# Shaping a minibinder against cytochrome c

How can a small helical protein grip a surface that mixes oily side chains with charges and exposed backbone? Nonpolar groups gain from being covered, while polar groups pay for losing water unless they find a new partner. This site on a cytochrome c from Pseudomonadota, built from helices and loops, posed both problems.

Target sequence: MKLLLFLFLTVLINFETHASDFEKALDTIELRKASMQGIWARIKRLAPFIDVDSNLDYNEELAVQDAKDIKLLLEKSKDLWPKSTDLSTRNLTNATPAIWAVEEYFNKLYSKAEIAASNLEIALNNNNWEKVDLEMCNLGNACGTCHASFRRLLTSQLANEASAWSGKYIKDCK

Starting 75-residue binder: QSSSSSKLFLKQVKELYEAIKKVDPKTRKELLKELGYNIQAITGFDDYDVDDFDDDDDELDNFEDFLDALKEYLQ

Modelled complex:
Amino acid sequence: MKLLLFLFLTVLINFETHASDFEKALDTIELRKASMQGIWARIKRLAPFIDVDSNLDYNEELAVQDAKDIKLLLEKSKDLWPKSTDLSTRNLTNATPAIWAVEEYFNKLYSKAEIAASNLEIALNNNNWEKVDLEMCNLGNACGTCHASFRRLLTSQLANEASAWSGKYIKDCK
Amino acid sequence: QSSSSSKLFLKQVKELYEAIKKVDPKTRKELLKELGYNIQAITGFDDYDVDDFDDDDDELDNFEDFLDALKEYLQ
């Protein structure tokens, strides 16, 4: 009786631990999705400003801050890709298993996006518009290459919208 | 006609392809098909049937043919 009860309790404890680990994986997926949504929200206003130089309420100071925030969101979200979130076969993420099959290459592309966002912030702060155009192109190319390499497209409208934007920078830079 | 962006993208995809070639054959078949679909969706290149990549264990040759066609499209 005592041994069977002890074995039963050990099984229950392990079951609860595994459920907690799975819940953490889902939270991690949601956090990286929110980070990408935050980046996209800033791209949606920053990219037209660079192209049009509008005199609306959006301005250079806000553009510098948005580029900085894109950089910071990339930096904070790069650790949100643990193997425990390799869950695309469960339809719980649009991130493909390729991320973990070639993880070193994934991290290389992530770093290219970070570098481009950092250089874009610097160029905007210095009013170096030739460099702004270059680094916007580099950022778009890095985002587009990463999405083409590691993201399933047909299951997310947000991903498809961001892919359409970044697809421009794969084919043509400004 | 190729832009600097297109050349960089193709170079990066080829580097990814070389890394995928080292993965076990069953897994890489799935990875190359997913990669083909994603590339088509991002670039708009739709003159290729990605479902055919894993036919007759020729996934490497089929993907290489896809890359050659993609390079022509992006010129």
């Amino acid at each position: 009786m005592k041994l069977l009860l002890f074995l039963f309790l050990t099984v229950l404890i392990n079951f609860e631990t595994h459920a907690s680990d799975f819940e953490k994986a889902l939270d991690t997926i949601e956090l990286r999705k929110a980070s990408m949504q935050g980046i996209w929200a800033r791209i949606k206003r920053l990219a037209p400003f660079i192209d049009v130089d509008s005199n609306l309420d959006y301005n250079e100071e806000l553009a510098v801050q948005d580029a900085k925030d894109i950089k910071l969101l990339l930096e904070k979200s790069k650790d949100l890709w643990p193997k425990s979130t390799d869950l695309s076969t469960r339809n719980l993420t649009n991130a493909t298993p390729a991320i973990w099959a070639v993880e070193e290459y994934f991290n290389k592309l992530y770093s290219k996006a970070e570098i481009a966002a950092s250089n874009l912030e610097i160029a905007l702060n210095n009013n170096n518009w030739e460099k702004v155009d270059l680094e916007m192109c580099n950022l778009g190319n890095a985002c587009g290459t990463c999405h083409a390499s590691f993201r399933r497209l047909l299951t997310s409208q947000l991903a498809n919208e961001a892919s359409a934007w970044s697809g421009k920078y794969i084919k043509d830079c400004k | 006609q190729s832009s600097s962006s297109s050349k960089l993208f193709l170079k990066q995809v080829k580097e990814l392809y070389e890394a995928i070639k080292k993965v076990d054959p069953k897994t890489r078949k799935e990875l190359l098909k997913e990669l083909g679909y994603n590339i088509q969706a991002i670039t708009g290149f739709d003159d290729y049937d990605v479902d055919d990549f894993d036919d007759d264990d020729d996934e490497l040759d089929n993907f290489e043919d896809f890359l050659d066609a993609l390079k022509e499209y992006l010129q």

Nothing here was made or assayed, so every structure and binding effect is a prediction. Each step was compared with the current lead, initially the starting binder. Edited positions always belong to the binder.

## Step 1: Q12M and N38W

For this binder, Q12M with N38W was predicted to hinder binding severely. Q12, in helix 1, had hydrogen-bonded to target Y105, K112, N141 and T145. N38, in helix 2, had bonded to the backbone of target A148 and R151. The variant could not be placed reliably. Losing both amides may have left polar partners unsatisfied, or tryptophan may have been too bulky.

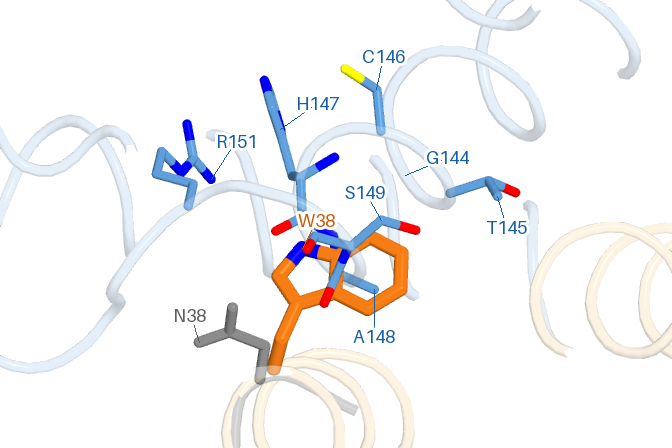
N38W near target A148 and R151, with the variant laid onto the earlier pose (old side chain gray, new orange, target residues blue). Only one of the repeated predictions is pictured each time, with dashes for its possible hydrogen bonds; the discussion ignores those that don't recur across predictions.

## Step 2: L31F and I42L

What L31F and I42L produced was much weaker predicted binding. In helix 2, L31 had rested on target A98, and I42 on target A148, S163 and I170. No dependable pose emerged. Both replacements were still hydrophobic, which suggested that shape mattered at one or both positions.

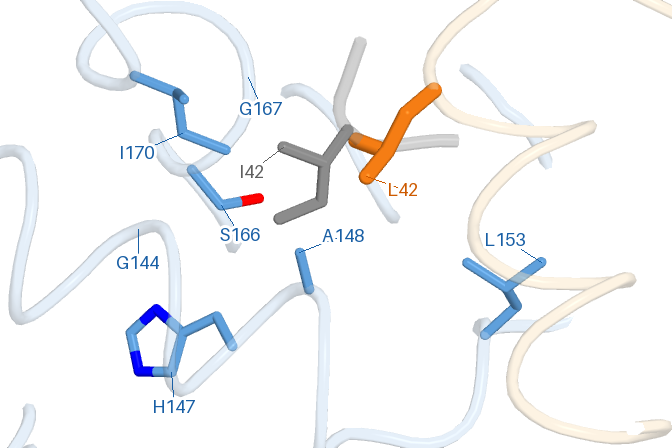
I42L with target A148, L153 and I170.

## Step 3: L16Y and Y37F

The L16Y/Y37F variant showed poorer modelled binding, and its placement was uncertain. L16 had sat among target V102, Y105, S149 and F150, whereas Y37 had no consistent contact. Crowding by the larger tyrosine at 16 was therefore a plausible cause, though untested alone.

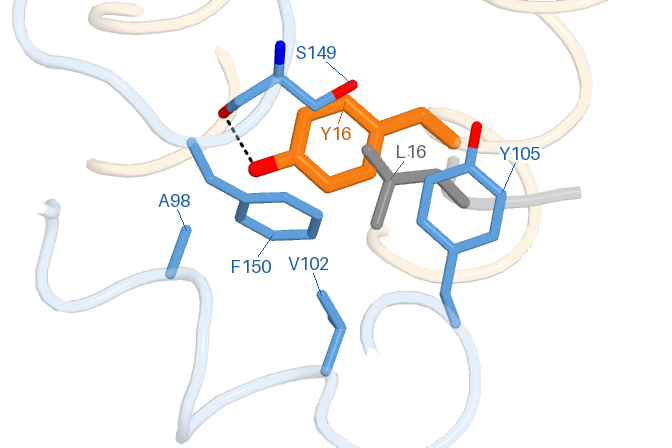
L16Y among target V102, Y105, S149 and F150.

## Step 4: A19E

A19E was predicted to hinder binding. The helix 1 alanine had touched target V102, and the glutamate variant found no convincing pose. A carboxylate beside valine would probably lose water without gaining a partner.

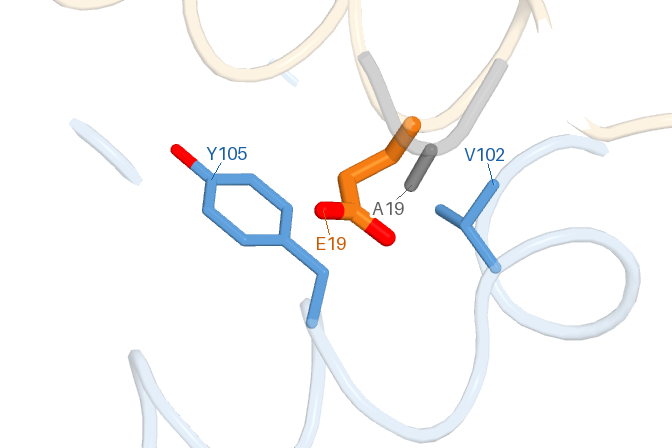
A19E beside target V102 and Y105.

## Step 5: I42A

What I42A produced was weaker computed binding, with no trustworthy pose. Alanine presumably could not fill the space that isoleucine had occupied against target A148, S163 and I170.

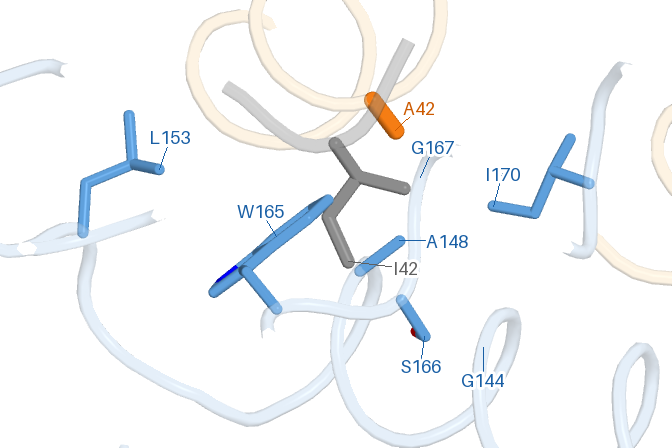
I42A with target A148, L153 and I170.

## Step 6: S6V and Q12F

The S6V/Q12F variant showed far poorer predicted binding. S6 had hydrogen-bonded to the backbone of target I170 and K171. Neither new side chain could form hydrogen bonds like those of S6 or Q12, but without a reliable pose the cause remained open.

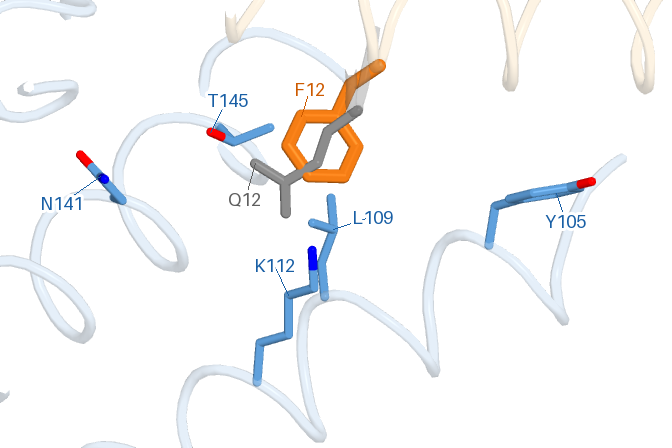
Q12F near target Y105, K112, N141 and T145.

## Step 7: Q12W and I20F

For this binder, Q12W with I20F was predicted to help binding. W12 traded glutamine's polar network for packing against target Y105, L109, T145 and F150, plus a hydrogen bond to target S149. I20 had only grazed target V102, while F20 covered both V102 and A98.

The rings probably buried more nonpolar surface, and tryptophan offered an NH donor that methionine and phenylalanine lacked. Neither edit was isolated, and both entered the current lead.

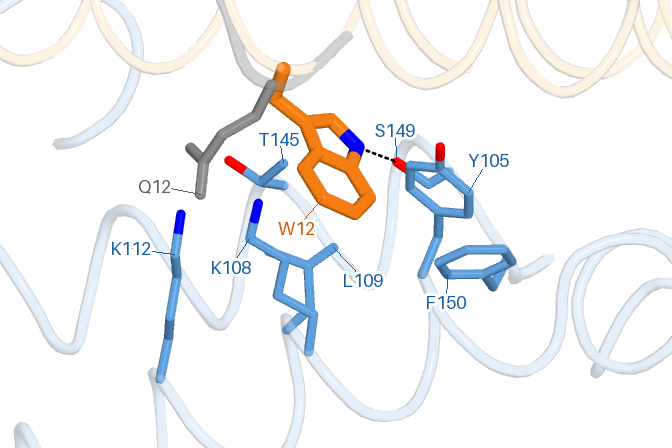
Q12W with target Y105, L109, T145, S149 and F150.

## Step 8: L31M and I42V

What L31M and I42V produced was much weaker modelled binding. M31 touched target A98 and A101 instead of P97 and A98. I42 had by then been lying against target G144, A148, L153 and I170, but V42 met W165 instead. The pose moved, and binder S3 and S5 lost hydrogen bonds to the target backbone. As with alanine, a smaller residue at 42 may have seated helix 2 poorly, though M31 could also have contributed.

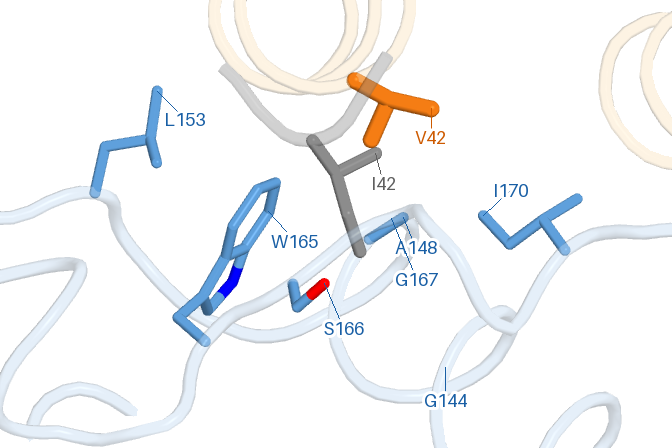
I42V with target A148, L153, W165 and I170.

## Step 9: S5D

The S5D variant showed better predicted binding and became the current lead. S5, early in helix 1, had hydrogen-bonded to target N141 and Y169. In a shifted pose, D5 lay against target K171 and bonded to the backbone of target D172.

Binder S4 also gained a bond to D172, and binder L8 reached target I170 and K171, while binder S3 and S6 lost bonds to this loop. The benefit may have come from this reseating rather than from the charge itself.

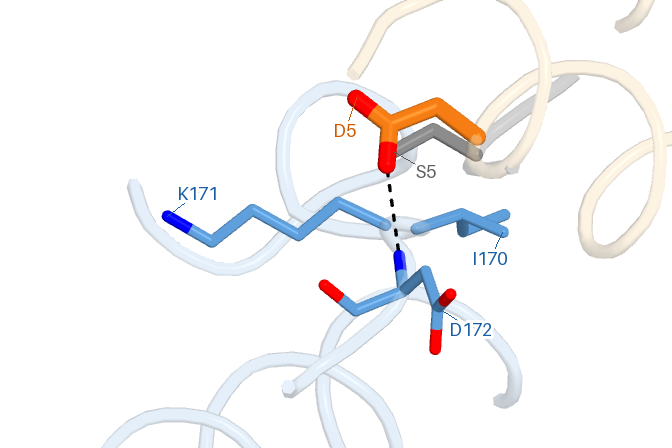
S5D beside target I170, K171 and D172, with the old binder laid onto the new pose.

## Step 10: Y37L and N38L

Y37L with N38L was predicted to hinder binding greatly. Position 37 made no stable contact either way. L38 touched target L153 but gave up asparagine's bonds to the backbone of target A148 and R151. Binder S4 and D5 also lost their bonds to target D172. Covering backbone groups with a side chain unable to bond to them was the likely cost.

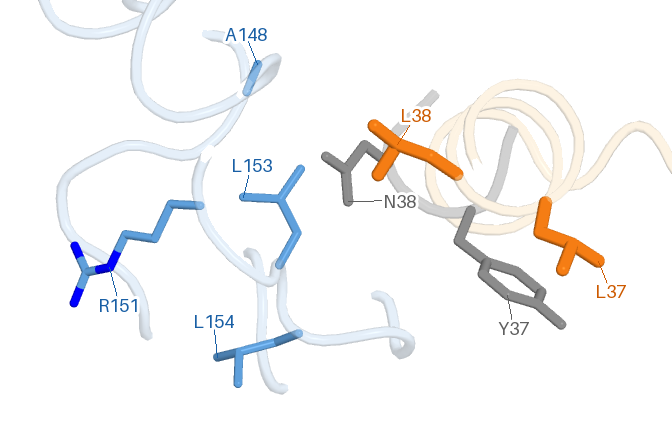
N38L and Y37L, with target A148, R151, L153 and L154.

## Step 11: A19L and E34D

What A19L and E34D produced was tighter predicted binding, and both joined the current lead. A19 had touched target V102, whereas L19 packed against the ring of target Y105, a natural partner for leucine. E34 no longer held its starting salt bridge to target R152. The shorter D34 restored it and touched target T96.

Binder N38 also gained a bond to the backbone of target L153. Either edit could have driven the improvement.

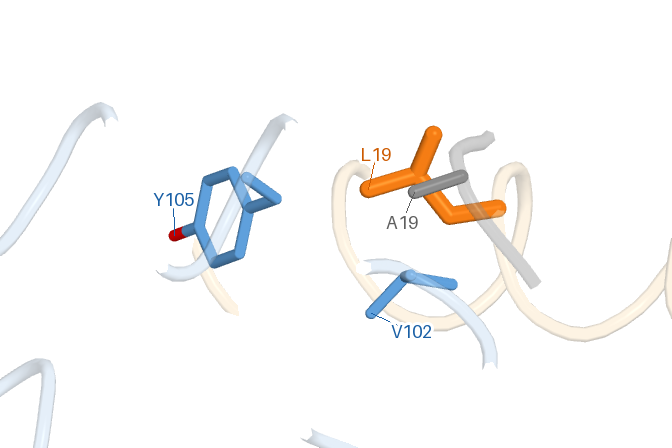
A19L beside target V102 and Y105.

## Step 12: E15G and L19A

The E15G/L19A variant showed poorer computed binding. E15 had leaned on target Y105 and formed a salt bridge with target K108, and glycine did neither. A19 lost leucine's contact with Y105 and only brushed target V102. Uncovering the tyrosine, breaking the charge pair and loosening the helix with glycine could each have contributed.

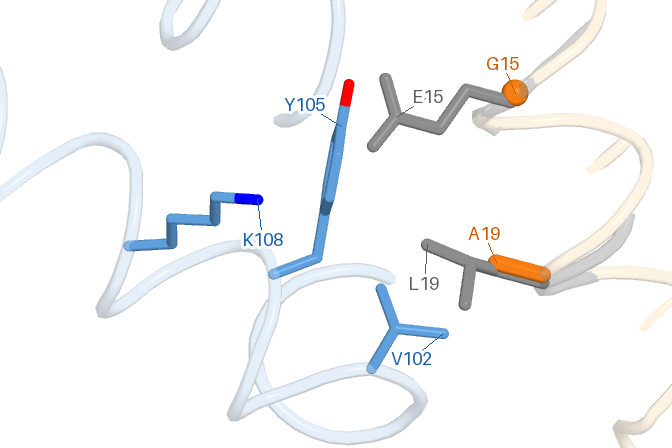
L19A and E15G with target V102, Y105 and K108.

## Step 13: L8D

For this binder, L8D was predicted to be roughly binding-neutral and was not kept. Like leucine, D8 touched target K171. It also bonded to the backbone of target D172, though close to that residue's negative charge. Binder K11 gained a salt bridge to D172, while binder S4 and D5 lost their bonds to it. Gains and losses apparently cancelled.

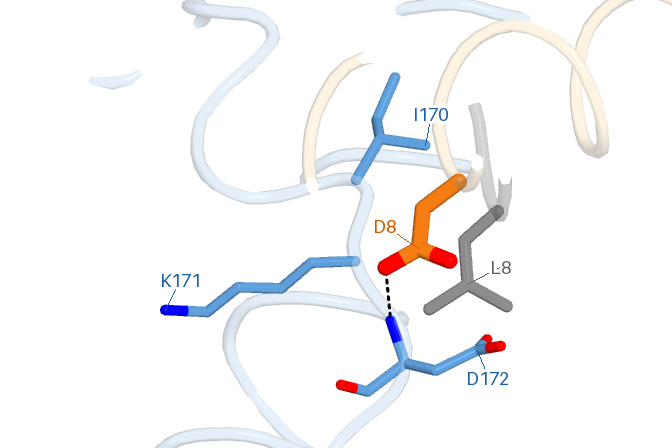
L8D beside target I170, K171 and D172.

## Step 14: D5W

What D5W produced was essentially unaltered predicted binding, so D5 stayed. W5 replaced aspartate's contacts at target K171 and D172 with hydrogen bonds to the backbone of target G167 and I170. Position 5 thus seemed able to engage this loop without a negative charge.

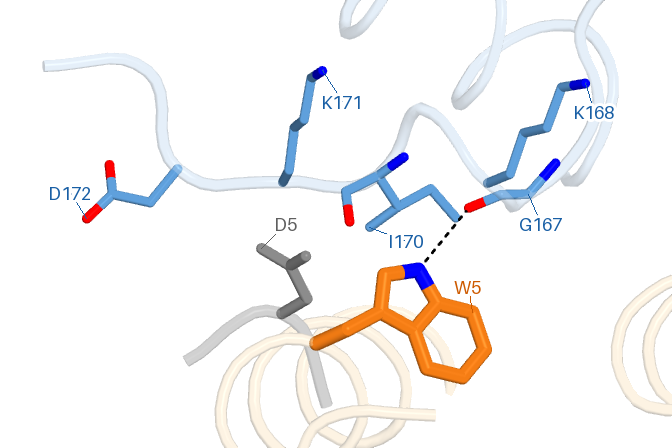
D5W with target G167, I170, K171 and D172.

## Step 15: D34E and A41S

The D34E/A41S variant showed poorer modelled binding. E34 kept the salt bridge to target R152 but lost contact with target T96. A41 had only skimmed the target around L153 and N160, while S41 packed against the former and hydrogen-bonded to the latter. The contacts did not clearly explain the decline.

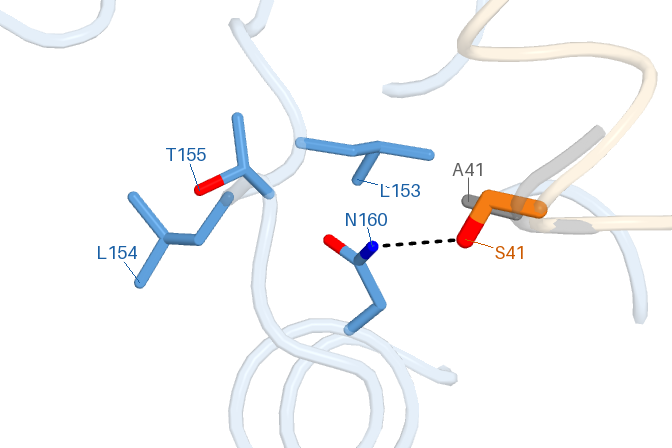
A41S near target L153, L154 and N160.

## The final design

The best design came from step 11 and carried S5D, Q12W, A19L, I20F and E34D. It was predicted to bind far better than the start, with a confidently modelled interface.

Final sequence: QSSSDSKLFLKWVKELYELFKKVDPKTRKELLKDLGYNIQAITGFDDYDVDDFDDDDDELDNFEDFLDALKEYLQ

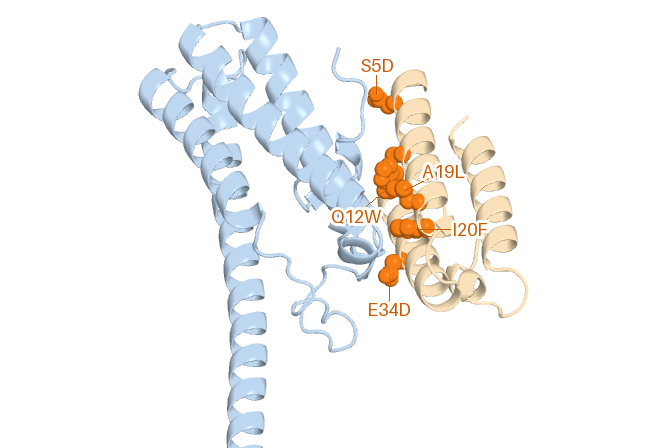
The final complex, with the target pale blue, the binder pale orange and side chains differing from the start as orange spheres.

## What this target wants

Along binder helix 1, the predictions favored hydrophobic cover for target A98, V102 and Y105 from L16, L19 and F20. They also favored W12, packing near target T145 and hydrogen-bonding to S149, and an acid at 15 facing target K108. Positions 5 and 8 tolerated quite different side chains.

Along binder helix 2, they favored L31 against target P97 and A98, a short acid at 34 for target R152, asparagine at 38 for the exposed backbone, and isoleucine at 42 near target L153.

The clearest things to avoid were glutamate at 19 and alanine at 42, each unfavorable alone. Paired edits also argued, less certainly, against hydrophobic residues at 38, tyrosine at 16, glycine at 15 and other substitutions at 31 or 42.